# Substitutions in a minibinder designed against a CYTH domain

The target is a CYTH domain-containing protein from the DPANN group of archaea, and the sequence used may represent one domain of it. The binding site spans several strands, an adjacent helical stretch and the loops around them, and it mixes hydrophobic patches with charged side chains.

Target sequence: MTLELERRYLPLNLPADLTKHPWKEVHDIYVPHENGHPTLRIRKNGSKHEITRKQPRADNPSEMNEETIPITETEFETLKCIPGLSVRKHRFFYPYRGIQLEIDVFLDQLDGLVVVEAEFDSIEQKNAFEIPRFCLCEVTGKEFIAGGKICGKKYSDIATELSKLGYQPQTHARLETKKP

The binder is a 69-residue minibinder with two helices joined by a loop.

Starting design: QKLSLKELIKLLGRIIKEFFKKTYFRFKVEDDFDYLFDKIEEYLNDEKDRKEFKKFRKKYKKELKKLKQ

A model of the two together, with the target as the first chain:
Amino acid sequence: MTLELERRYLPLNLPADLTKHPWKEVHDIYVPHENGHPTLRIRKNGSKHEITRKQPRADNPSEMNEETIPITETEFETLKCIPGLSVRKHRFFYPYRGIQLEIDVFLDQLDGLVVVEAEFDSIEQKNAFEIPRFCLCEVTGKEFIAGGKICGKKYSDIATELSKLGYQPQTHARLETKKP
Amino acid sequence: QKLSLKELIKLLGRIIKEFFKKTYFRFKVEDDFDYLFDKIEEYLNDEKDRKEFKKFRKKYKKELKKLKQ
């Protein structure tokens, strides 16, 4: 059980050299939950496949326990047959000022959404990190764009919230992306 | 395309046992997978397959009760 140190941003625009950087496809299928808070996620993570349980911590409900186990490609394809709430994206690994950003370009019905994530090795690094110059605003902790909340949705379902933040859609047509 | 029920049952048995071994919050494993099992039953369109999966659910819940004791 590891504390994740991350900050999330919406971009103003994408770096012109984004597609020159390594990337992988990430395909999440969330198992629907009656309360709207999926606790199971089945993931194609590039060439790896996994299933994750997420549960609020009993001693701190604002924090999540996560447990992940690997599954085979065949097992993923089997589970994919069961209707679920899908999110698919290309995740680019983009170096920026000494850290590697993960720039998620969402696909399918969420085309237009891009989220920039930064992961940190320490709280000091996290707190000192300045918003990237190509980013619009920080959205760390904003629930409406969390994977479990956007799964199965269309861009139009979240467009009002994004527009309130000043976000302009970054459609796939503005990018050439190579498949992994 | 077509779901192999035999492979699905084998897969579910394995991953649930793995989570049960790993987790600090074991009591929630059953609840998490009940939602998945419900979706599987809804998806299965053959009465024979649905009946067989219900047998698996019943057997699996009995096995979990033994592990909790």

None of these binders has been made or assayed, and all structures and binding effects are predictions. Each trial applies one or more substitutions to the current lead, meaning the best design up to that point, and is compared with it.

## The center of the interface

Trial 1 introduces L12R in the binder's first helix and is predicted to diminish binding. Leu12 only grazes the target's Leu79, and the arginine finds no stable partner. Elsewhere, the binder's Leu3 and Arg14 gain contacts, while Thr23 and Asp32 lose hydrogen bonds to the target's Arg53 and Thr39, respectively. A charged group may be poorly accommodated beside this hydrophobic surface. The starting design remains the current lead.

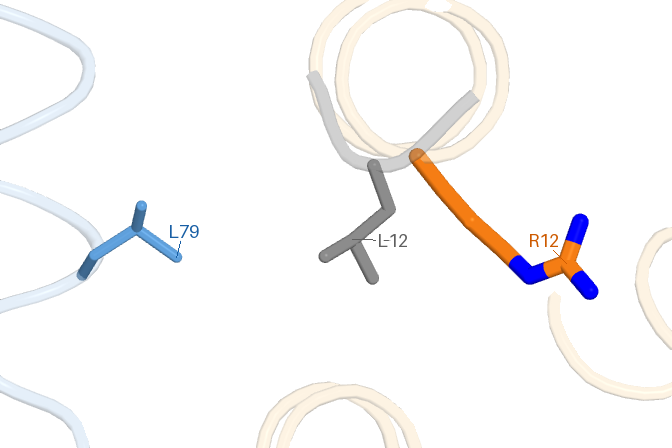
L12R near the target's Leu79, with the old side chain in gray, the new one in orange and target residues in blue. In every panel, a dashed line is a polar contact in that particular model; the text follows the consensus of the predictions, so the two can differ.

In trial 2, F19D is computed to be strongly unfavorable. Phe19, in the first helix, lies across the target's Ile51, Thr52, Arg53, Glu67 and Ile69, whereas the aspartate variant cannot be placed on the target with confidence. The likely cause is that a short, charged side chain leaves the isoleucines uncovered and brings negative charge close to Glu67.

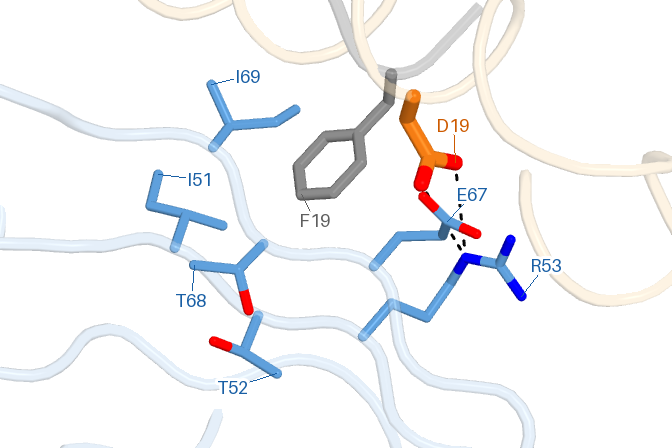
F19D with target residues Ile51, Thr52, Arg53, Glu67, Thr68 and Ile69.

D32T, in the second helix, is computed to be roughly neutral in trial 3 and is not retained. Asp32 forms a salt bridge with the target's Arg53, hydrogen-bonds to its Thr39 and Gln55, and rests against its Leu40. Threonine gives up the charge but hydrogen-bonds to Arg53 and packs against Thr39, Leu40 and Arg53. Together with new contacts from the binder's Tyr24 and Leu36, this may offset the lost salt bridge.

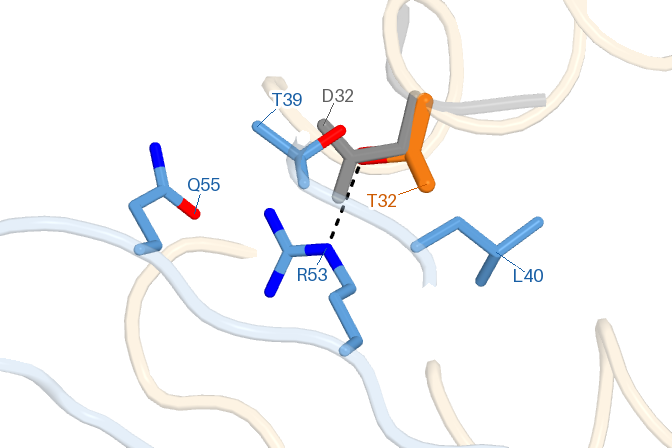
D32T with target residues Thr39, Leu40, Arg53 and Gln55.

Trial 4 combines E18D, F19G and F25S and is predicted to diminish binding sharply. Shortening Glu18 removes its contact with the target's Ile69, and Gly19 only brushes Glu67 and Ile69. In the connecting loop, Phe25 had packed against the target's Asn65, while serine makes only marginal contact with Arg53 and Gln55. The three effects cannot be separated, although loss of the ring at position 19 is a plausible cause given trial 2.

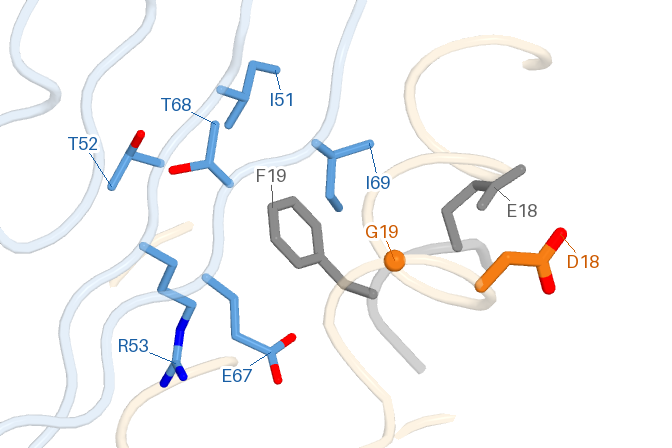
F19G and E18D with target residues Ile51, Thr52, Arg53, Glu67, Thr68 and Ile69.

## The second helix and the target's helical flank

Trial 5 pairs K39L with Y43M in the second helix. The pair is predicted to boost binding, and this design becomes the current lead. The binder's Lys39 had touched the target's Pro32, whereas leucine reaches Val31, Ile82 and Pro83. At position 43, methionine keeps the tyrosine's contact with the target's Cys81 and exchanges Pro83 for Ile82. Nonpolar side chains probably suit this largely hydrophobic patch, but neither substitution is examined alone.

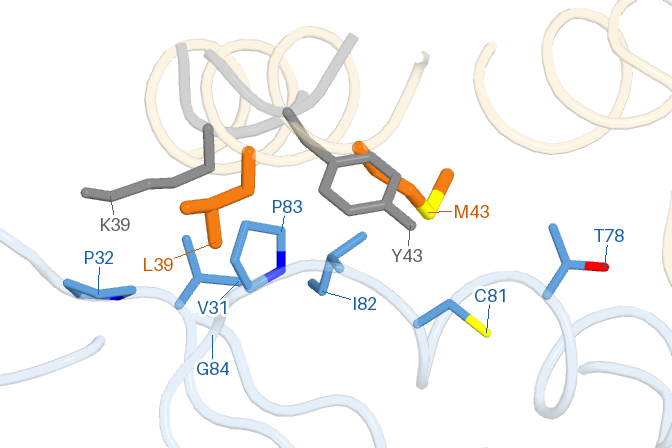
K39L and Y43M with target residues Val31, Pro32, Thr78, Cys81, Ile82, Pro83 and Gly84.

L11V, in trial 6, leaves predicted binding essentially unchanged and is not adopted. Leu11 of the first helix packs against the target's Glu75 and Leu79, and valine preserves these contacts while also touching Thr78. Other contacts are both gained and lost. A smaller aliphatic side chain appears sufficient here.

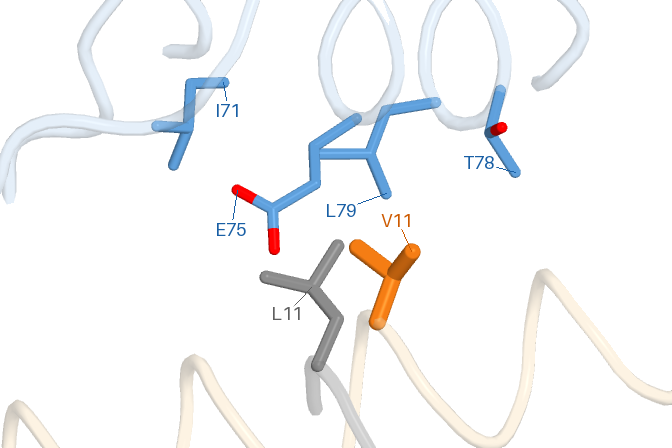
L11V with target residues Ile71, Glu75, Thr78 and Leu79.

In trial 7, M43F is computed to be about neutral, so methionine stays. Phenylalanine trades the methionine's contact with the target's Ile82 for one with Pro83 and keeps Cys81, as the original tyrosine did. The position seems to accept either a flexible or an aromatic hydrophobic group.

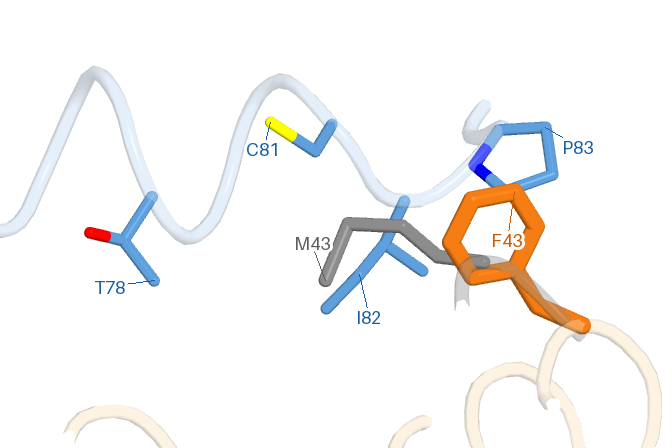
M43F with target residues Thr78, Cys81, Ile82 and Pro83.

## The binder's loops

Trial 8 places F25D in the connecting loop, where it is computed to be favorable, and the variant becomes the current lead. In the preceding lead, Phe25 only skims the target's Gln55, and aspartate is similarly peripheral to Arg53 and Gln55. These contacts do not explain the gain. Removal of an underused hydrophobic ring, or longer-range attraction to Arg53, may contribute.

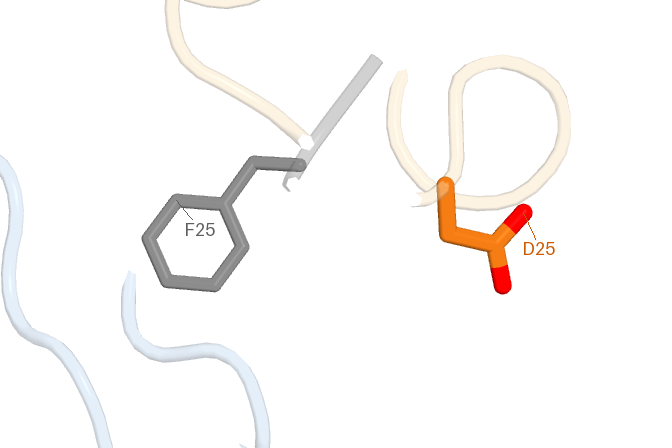
F25D, with the old binder overlaid on the new pose and no target residue close enough to be drawn.

Near the N-terminus, L3V is predicted to diminish binding in trial 9. Leu3 packs against the target's Thr74, Glu75 and Thr78 and makes a backbone hydrogen bond with Thr78. Valine retains only the packing on Thr78, and the binder's Thr23 and Val29 also lose contacts. The longer leucine is probably better able to reach along the target helix, and it is kept.

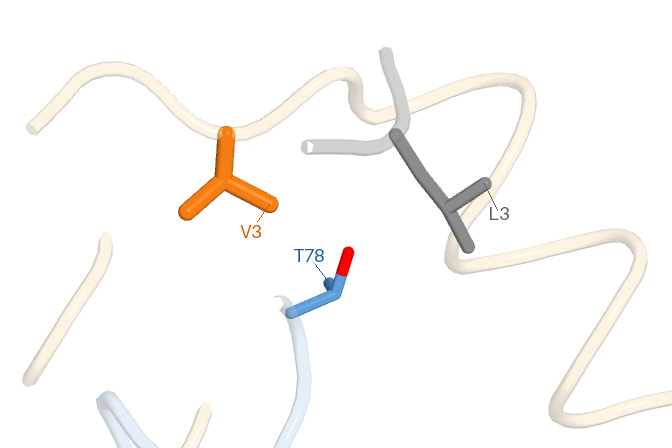
L3V near the target's Thr78, with the old binder overlaid on the new pose.

## The first helix and its neighbors

Trial 10 joins L11Q to F19D, and the result is computed to be strongly unfavorable. No reliable pose emerges, so the contacts of Leu11 with the target's Glu75 and Leu79, and of Phe19 with the strands, have no modeled replacements. F19D had a comparable effect alone, which leaves the contribution of L11Q unknown.

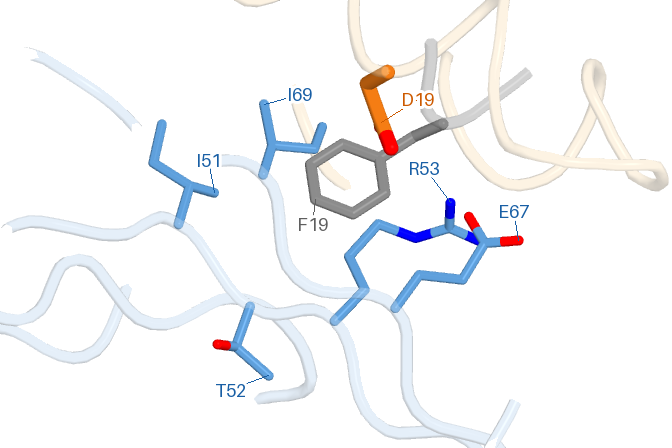
F19D with target residues Ile51, Thr52, Arg53, Glu67 and Ile69.

In trial 11, F19Y, K22M and I40V together are predicted to boost binding, and all three pass into the current lead. Tyr19 still packs against the target's Arg53, Glu67 and Ile69, and it adds hydrogen bonds to the backbone of Ile51, Arg53 and Glu67. Met22 extends the lysine's contact with Glu67 to include Ile69. In the second helix, Ile40 had lightly touched the target's Leu79 and Ile82, and valine grazes only Ile82. An aromatic ring that also engages the backbone is an attractive explanation, but the gain belongs to the set as a whole.

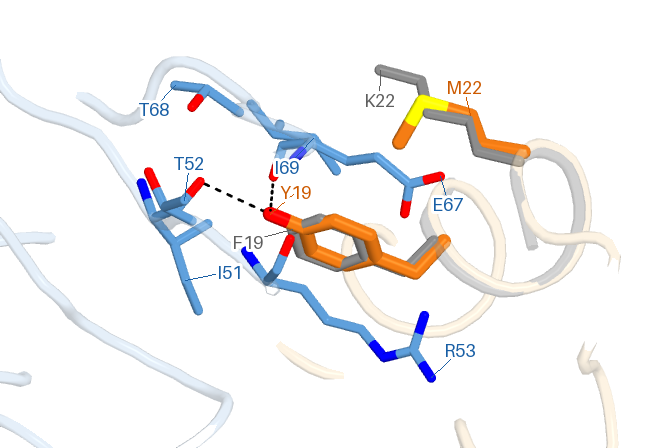
F19Y and K22M with target residues Ile51, Thr52, Arg53, Glu67, Thr68 and Ile69.

The combination of L11V, Y24N and V29A in trial 12 is computed to be unfavorable. Val11 again contacts the target's Glu75, Thr78 and Leu79. The loop residue Tyr24 had lain along the target's Gln55, Pro56, Arg57 and Ala58, with a hydrogen bond to the Pro56 backbone, whereas asparagine merely brushes Glu67. In the second helix, Ala29 still touches the target's Arg53, as valine did. The binder's Leu3 also shifts away from Thr74 and Glu75 toward Cys81. Since L11V was neutral in an earlier lead, the other two substitutions are the likelier causes.

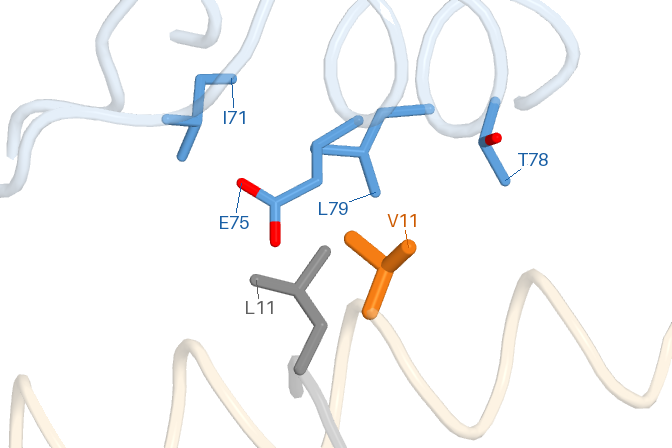
L11V with target residues Ile71, Glu75, Thr78 and Leu79.

Trial 13 introduces I15Y, which is predicted to diminish binding. Ile15 in the first helix packs against the target's Ile51. Tyrosine keeps this contact, reaches Ile71 and Leu79, and hydrogen-bonds to Glu75, so the contacts alone do not account for the outcome. The larger ring may crowd the site or partly bury its hydroxyl at a cost.

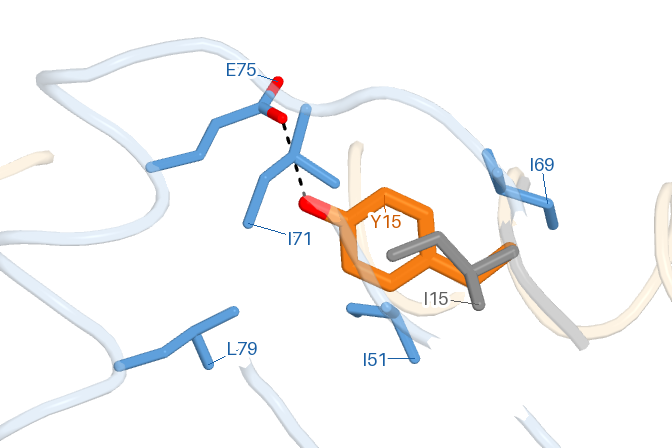
I15Y with target residues Ile51, Ile69, Ile71, Glu75 and Leu79.

R14N with V29A, in trial 14, is computed to be unfavorable. Arg14 in the first helix forms a salt bridge with the target's Glu75, while the shorter, uncharged asparagine has no consistent partner. Ala29 keeps the valine's contact with the target's Arg53. The lost salt bridge is a reasonable explanation, but V29A also appears in trial 12 and could contribute to both declines.

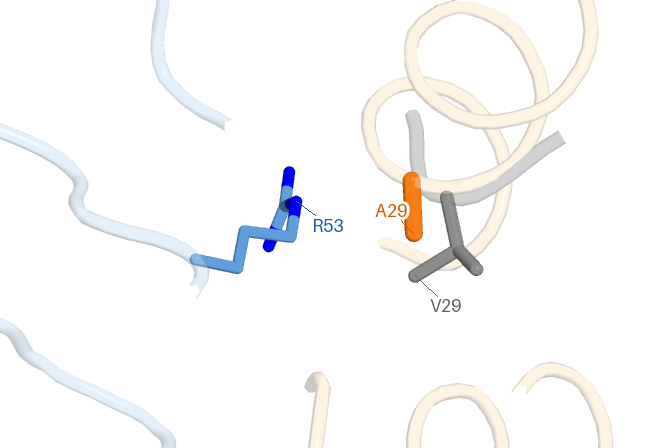
V29A with the target's Arg53.

In trial 15, Y24F has little predicted effect on binding and is not retained. Phenylalanine keeps none of the tyrosine's steady contacts with the target loop from Gln55 to Ala58, and the binder's Thr23 loses its hydrogen bond to the target's Arg53. That these losses cost so little suggests that the Tyr24 contacts are dispensable, and it cautions against attributing the result of trial 12 to their loss.

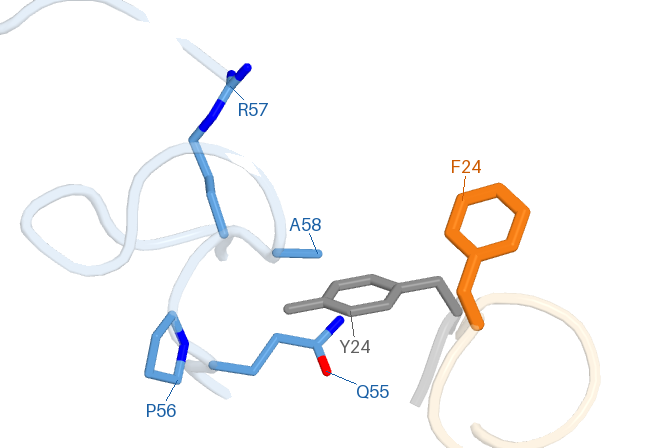
Y24F with target residues Gln55, Pro56, Arg57 and Ala58.

## The resulting interface

The best design is that of trial 11, which carries F19Y, K22M, F25D, K39L, I40V and Y43M. Its interface is modeled with confidence, and it is predicted to bind far better than the starting design.

Final design: QKLSLKELIKLLGRIIKEYFKMTYDRFKVEDDFDYLFDLVEEMLNDEKDRKEFKKFRKKYKKELKKLKQ

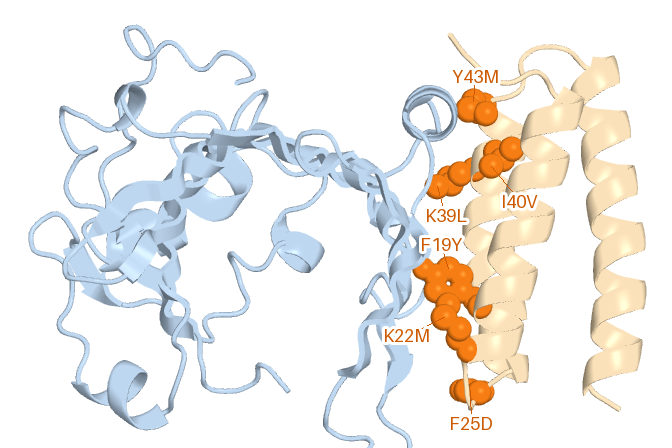
The final complex, with the target in pale blue, the binder in pale orange and side chains that differ from the starting design as orange spheres.

The predictions favor an aromatic side chain at binder position 19, covering the target's strands around Arg53, Glu67 and Ile69. Tyrosine, which also hydrogen-bonds to the backbone, does well in combination with Met22 and Val40. Along the target helix, they favor leucine at position 3, leucine or valine at 11, and probably arginine at 14 opposite Glu75. The patch around the target's Val31, Ile82 and Pro83 suits binder leucine at 39 together with methionine or phenylalanine at 43. Near the target's Arg53, binder position 32 accepts aspartate or threonine, and aspartate is preferred to phenylalanine at the peripheral position 25. Position 24 accepts tyrosine or phenylalanine.

The computed results argue most strongly against aspartate at position 19, and also against arginine at 12, tyrosine in place of Ile15 and shortening of Leu3. Glycine at 19, asparagine at 14 or 24, and alanine at 29 are best treated with caution, since each appears only in combinations predicted to diminish binding.